Q: Which surface of the target does this nanobody cover?

A: Mostly strands of a bacterial Bro-N domain-containing protein, plus a loop and part of a helix. All structures and binding outcomes here are predicted, not measured.

Q: The target sequence is: MSSDTKISIRFFDDREVRAVWDEKNAKWWFSALDIVAVLRDQSDYTKNRNYWKYLKAKFKKETNQVVSGTTQLKLMAADGKKYKSDMLDCEGVIALGKEFPSKKANRFIEWFTYSPESIDGKK

The starting nanobody, our first reference, is: QVQLVESGGGSVQAGGSLRLSCAASGSTSSILLMAWFRQAPGKGREGVAVIGDGTAYADAVKGRFTISQDNAKNTLYLQMNSLKPEDTAMYYCAAAVKDRYRYSPFSPERYDYWGQGTQVTVSS

Predicted structure:
Amino acid sequence: MSSDTKISIRFFDDREVRAVWDEKNAKWWFSALDIVAVLRDQSDYTKNRNYWKYLKAKFKKETNQVVSGTTQLKLMAADGKKYKSDMLDCEGVIALGKEFPSKKANRFIEWFTYSPESIDGKK
Amino acid sequence: QVQLVESGGGSVQAGGSLRLSCAASGSTSSILLMAWFRQAPGKGREGVAVIGDGTAYADAVKGRFTISQDNAKNTLYLQMNSLKPEDTAMYYCAAAVKDRYRYSPFSPERYDYWGQGTQVTVSS
């Protein structure tokens, strides 16, 4: 079942945006850490993980739409073990992007919204 | 197992063009990413261009190099235009089958399979 997981690796400004296909719900889930890395222009995994932890707490306290667009999926890490990773659906990604008041975030939202791979959920 | 064989390297004067090819065989349907790396003498192996369901480029080659592949991902290409002496290196084709998402797509540790390389020499 989960061994046939479809993965799509896309790029914005030369940074990876990883998507995982959810066959049951017919939708793409996007790595929250990848989105944070893009929006912050930050490549350090630990810094991005810590910032995302902060954002999750903030959004939960504020009842932000990002929270309702979040799920967890198991992804393989560099050590070969699978760990639960926070994933965002399309609405969650857009909502997260809107929390960053920058030209880069606006370009990202536009790219994400109108990219064929992002908009139509290509199979 | 995936096998990768590069071709198309050679010598060219600065400002010239070359087209590299990488023939992939074996379990190619499992490939998540393909990339070109290069290594100049005495230097580390550095990522040049990456392709998945989109492309990304190192700053040094952006606008000059174009990565592409066929629909079956059996052949990877690197079109190199406006070549500079600094582009002189051994060029390697790489493929990622395992999901090592914590490593950068431009990092050698992301990739599982490698070709033997093809030499590109750019003279002034």

Numbering runs sequentially along each chain. Say we mutate binder proline 105 and arginine 110 to tyrosine. Gain, loss, or no real change?

A: A large predicted loss. In CDR3, Pro105 rests against target Phe11 and Glu16, and Arg110 forms a salt bridge with Glu16. The mutant docks differently, with Tyr105 against target Phe100 and Pro101, and Tyr110 lacking a steady partner.

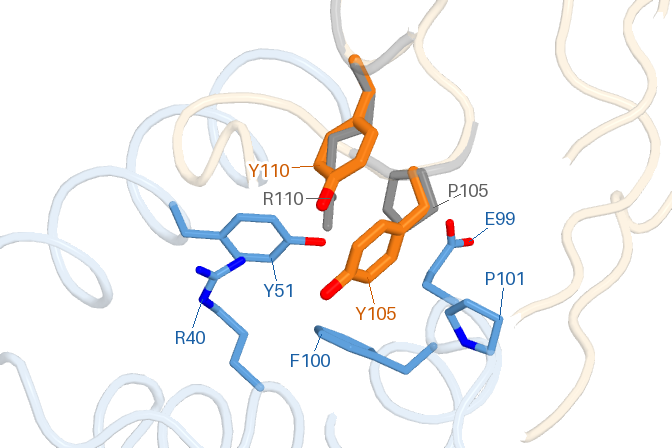
Proline 105 and arginine 110 to tyrosine, old binder overlaid on the new pose, with old side chains gray, new ones orange, and target residues including Phe100 and Pro101 blue. Only one of the repeated predictions is pictured each time, with dashes for its possible hydrogen bonds; a bond that most other predictions lack is treated as absent in the text.

Q: Does glycine 52 to tyrosine, tyrosine 57 to arginine and phenylalanine 106 to lysine at least match the reference?

A: No, it is predicted to fall far short. No reliable pose emerges. Gly52 in CDR2 grazes target Ile9 and Phe11, so a ring may not fit there.

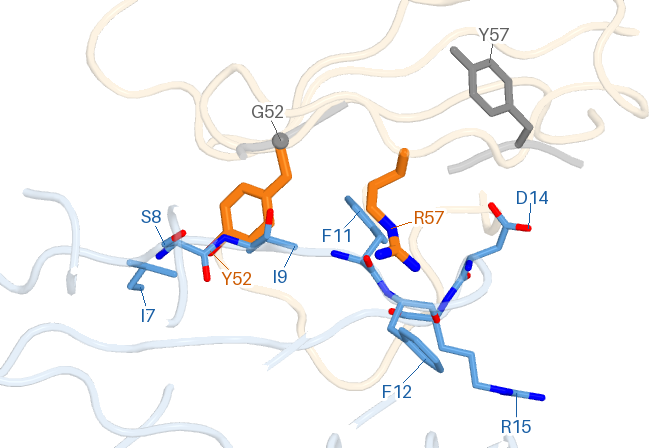
Glycine 52 to tyrosine and tyrosine 57 to arginine, overlaid on the reference pose near target Ile9, Phe11 and Asp14.

Q: Is leucine 33 to tyrosine, glycine 52 to valine and aspartate 99 to leucine an upgrade?

A: No, a steep predicted downgrade, without a dependable pose. Binder Leu33 and Gly52 both face target Ile9 and Phe11, and enlarging them may crowd that patch.

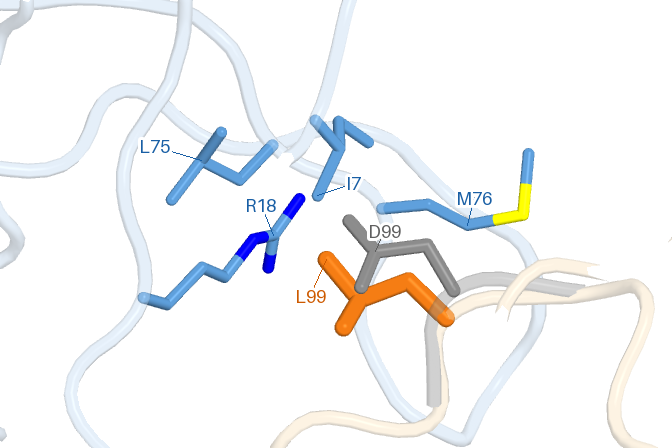
Aspartate 99 to leucine, overlaid on the reference pose near target Ile7 and Arg18.

Q: Say we pair aspartate 99 to leucine with arginine 100 to phenylalanine. Gain or loss?

A: A predicted gain, making this the reference. Leu99 gives up a salt bridge to target Arg18 but still touches Arg18 and Ile7, and adds Leu75. Arg100 has no steady partner, whereas Phe100 meets target Ala77 and Ala78 and hydrogen-bonds to Arg18 through its backbone. The added nonpolar contact plausibly outweighs the lost charge pair.

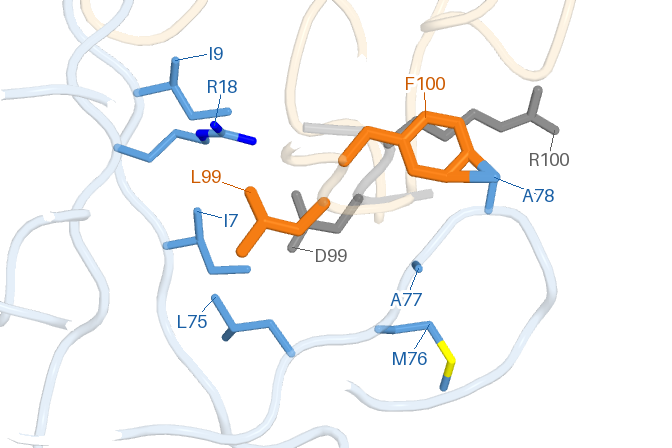
Aspartate 99 to leucine and arginine 100 to phenylalanine, near target Arg18, Leu75 and Ala78.

Q: Does glycine 54 to arginine with tyrosine 103 to arginine clear the new bar?

A: No, the prediction falls far below it, with no convincing placement. Gly54 skims target Ile9, Arg10 and Phe11, and Tyr103 brushes Glu16. Bulk and positive charge beside Arg10 may be unwelcome.

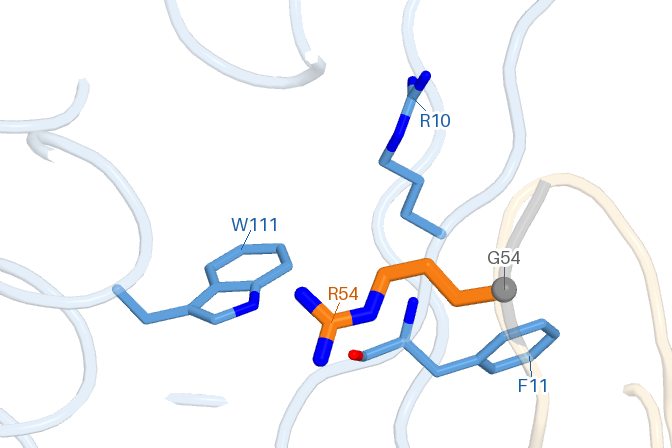
Glycine 54 to arginine, overlaid on the reference pose near target Arg10 and Phe11.

Q: Is changing leucine 33 and proline 105 to isoleucine an upgrade?

A: No, a predicted sideways move, so the reference stays. Ile33 keeps target Ile9 but loses Phe11, while Ile105 retains proline's contacts with Phe11 and Glu16. Modest nonpolar swaps seem tolerated.

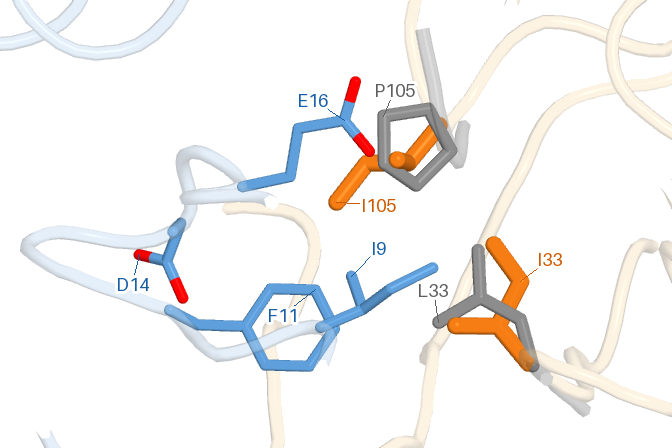
Leucine 33 and proline 105 to isoleucine, near target Ile9, Phe11 and Glu16.

Q: Say we introduce lysine 98 to proline, leucine 99 to aspartate and aspartate 112 to arginine. What happens?

A: A predicted gain, and a new reference. CDR3 rearranges: Pro98 meets target Ile7, while Asp99 sits against Ala77 and Ala78. Asp99 and Arg112 both hydrogen-bond to Ala78's backbone. Binder Phe100 leaves those alanines and now lies among target Ile7, Arg18, Ala19, Leu75 and Met87. That largely nonpolar site should suit a ring, though no single mutation can take the credit.

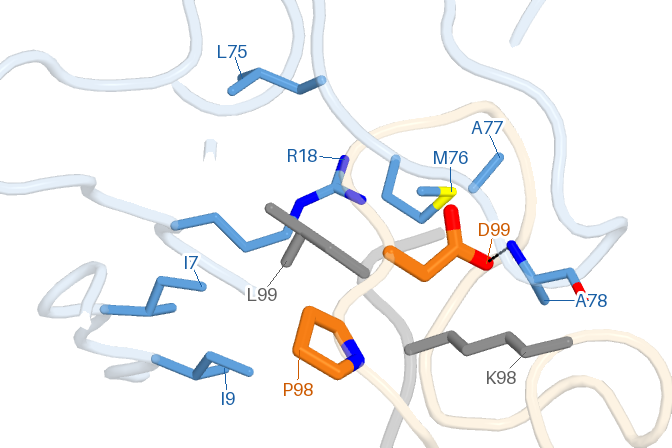
Lysine 98 to proline and leucine 99 to aspartate, near target Ile7, Arg18 and Ala78.

Q: Does tyrosine 57 to arginine with arginine 110 to serine hold that level?

A: No, predicted binding falls far short. Position 57 keeps its backbone hydrogen bond to target Asp14, but Ser110 loses the Glu16 salt bridge. CDR3 also loses hydrogen bonds to target Met76 and Arg18, suggesting a loosened loop.

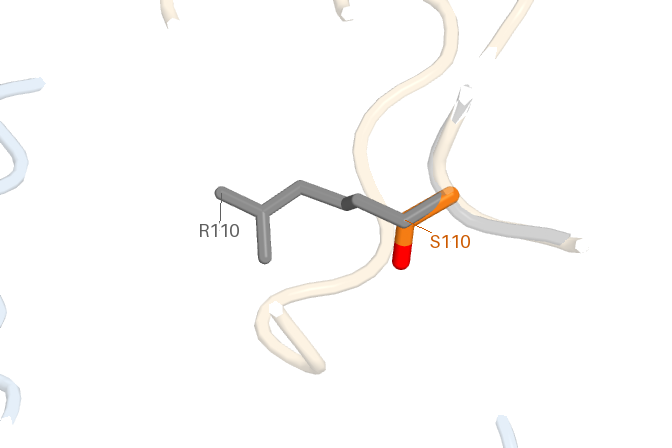
Arginine 110 to serine, with the old binder overlaid on the new pose.

Q: Is phenylalanine 100 to leucine, arginine 110 to lysine and arginine 112 to threonine an upgrade?

A: No, a large computed downgrade. Lys110 preserves the salt bridge to target Glu16, but Leu100 leaves the ring's site for Ala78, and Thr112 loses the hydrogen bond to Ala78. The charge pair alone seems insufficient.

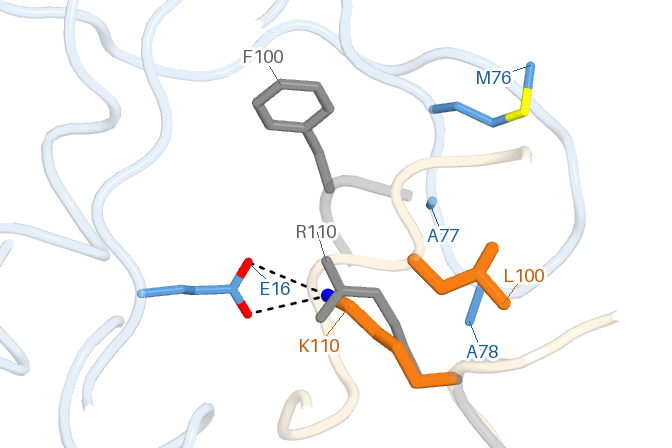
Phenylalanine 100 to leucine and arginine 110 to lysine, old binder overlaid on the new pose, near target Glu16 and Ala78.

Q: Say glycines 52 and 54 go to phenylalanine, and phenylalanine 100 to glutamine. Gain or loss?

A: A large predicted loss, with no trustworthy pose. Two rings may crowd target Ile9 and Phe11, while polar glutamine probably suits Phe100's site poorly.

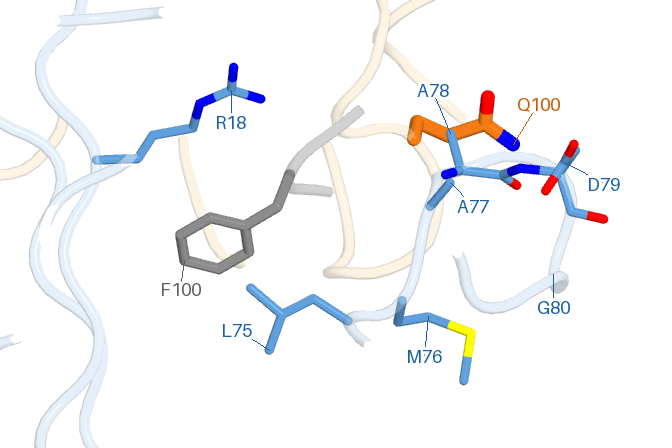
Phenylalanine 100 to glutamine, overlaid on the reference pose near target Arg18 and Leu75.

Q: Does leucine 33 to phenylalanine with tyrosine 57 to valine match the reference?

A: No, it is predicted to fall far short. In the reference, Leu33 touches target Ile9 and Tyr57's backbone bonds to Asp14. The mutant has no reliable pose, leaving the cause unclear.

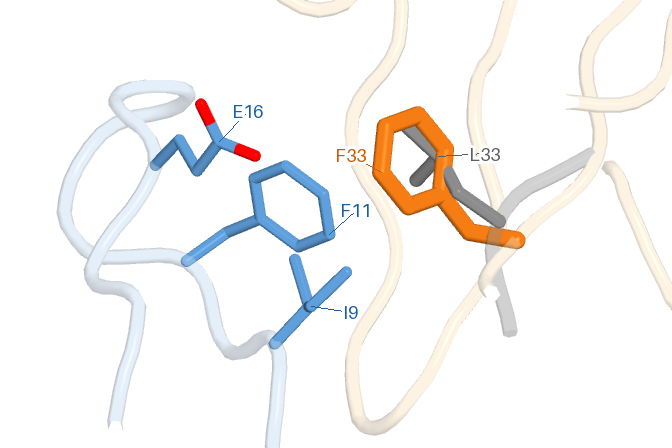
Leucine 33 to phenylalanine, overlaid on the reference pose near target Ile9 and Phe11.

Q: Is aspartate 53 to glutamine with arginine 110 to asparagine an upgrade?

A: No, a severe predicted downgrade. The pose changes: Gln53 trades aspartate's hydrogen bonds with target Ser8 and Ile9 for a backbone pairing with Ser8, and Asn110 loses Glu16. Disturbing two polar anchors may let the binder slip.

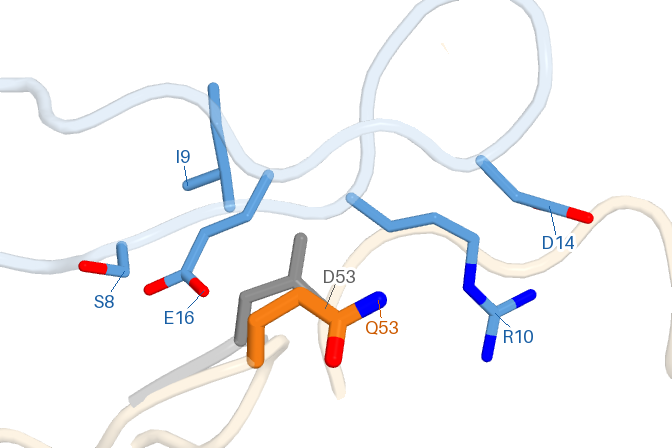
Aspartate 53 to glutamine, old binder overlaid on the new pose, near target Ser8, Ile9 and Arg10.

Q: Say we make glycine 52 to alanine and tyrosine 57 to phenylalanine. Any change?

A: A predicted gain, and both carry forward. Ala52 settles against target Ile9, which glycine only grazes, while Phe57 keeps the backbone bond to Asp14. Binder Leu32 gains target Ser8 and Ile9 as Leu33 lets go of Ile9. A methyl may fill a gap too small for valine or a ring, although neither mutation is isolated.

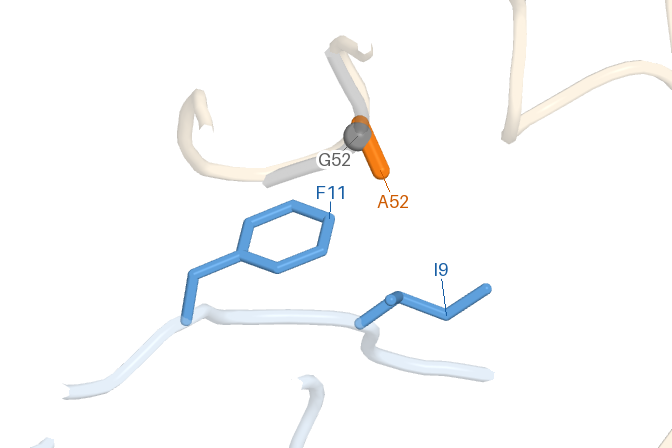
Glycine 52 to alanine, near target Ile9 and Phe11.

Q: Does proline 98 to histidine, aspartate 99 to glutamine and phenylalanine 100 to valine clear that bar?

A: No, it falls far short in the prediction. His98 and Val100 move onto target Ala77 and Ala78, while Gln99 takes over Ile7, Leu75 and the Met76 backbone pairing. Glutamine is probably a poor substitute for the ring there.

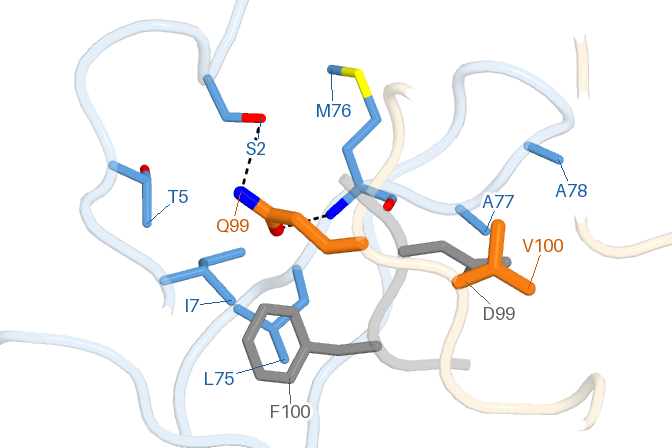
Aspartate 99 to glutamine and phenylalanine 100 to valine, near target Ile7, Leu75 and Met76.

Q: Is glycine 54 to glutamine, alanine 56 to glycine and phenylalanine 106 to leucine an upgrade?

A: No, a large predicted downgrade, with uncertain placement. Gln54 may crowd target Ile9 and Phe11, and Gly56 drops a methyl beside Phe11 and Asp14. Binder Phe106 only brushes Asp14, so contacts say little about its role.

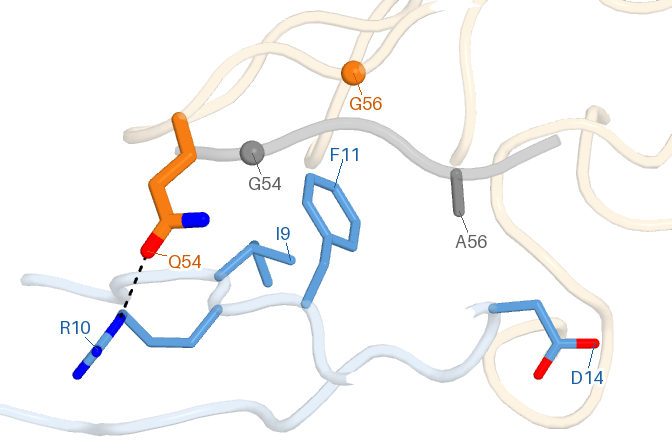
Glycine 54 to glutamine and alanine 56 to glycine, near target Ile9, Phe11 and Asp14.

Q: Which design comes out best?

A: The one carrying glycine 52 to alanine, tyrosine 57 to phenylalanine, lysine 98 to proline, arginine 100 to phenylalanine and aspartate 112 to arginine. It is predicted to bind far better than the start, with a confidently modelled interface.

Its sequence is: QVQLVESGGGSVQAGGSLRLSCAASGSTSSILLMAWFRQAPGKGREGVAVIADGTAFADAVKGRFTISQDNAKNTLYLQMNSLKPEDTAMYYCAAAVPDFYRYSPFSPERYRYWGQGTQVTVSS

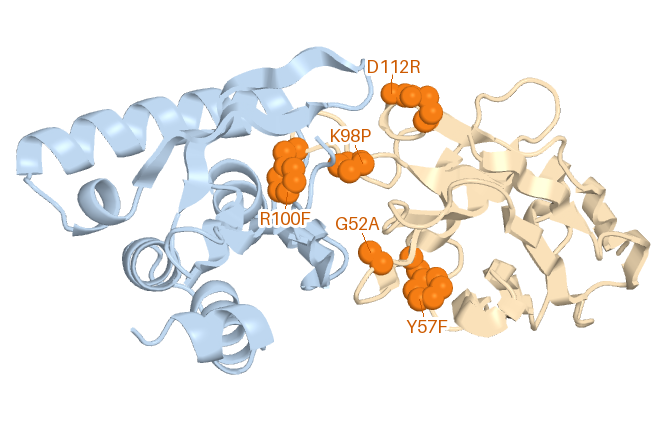
The final complex, target pale blue and binder pale orange, with changed side chains as orange spheres.

Q: What does this target want from a binder?

A: In CDR3, the predictions favor an aromatic ring at 100 against target Ile7, Leu75 and Met87, accompanied by Pro98. They also favor Asp99 and Arg112 bonding to the target's Ala78 backbone, and Arg110 pairing with Glu16.

In CDR2, they favor small side chains along target Ile9 and Phe11, namely Ala52, Gly54 and Ala56, with Asp53 hydrogen-bonding to target Ser8 and Ile9.

They disfavor bulk at binder positions 52 and 54, rings at 33, and losing either the ring at 100 or the charge at 110. Every mutant combines mutations, so these individual preferences remain inferences.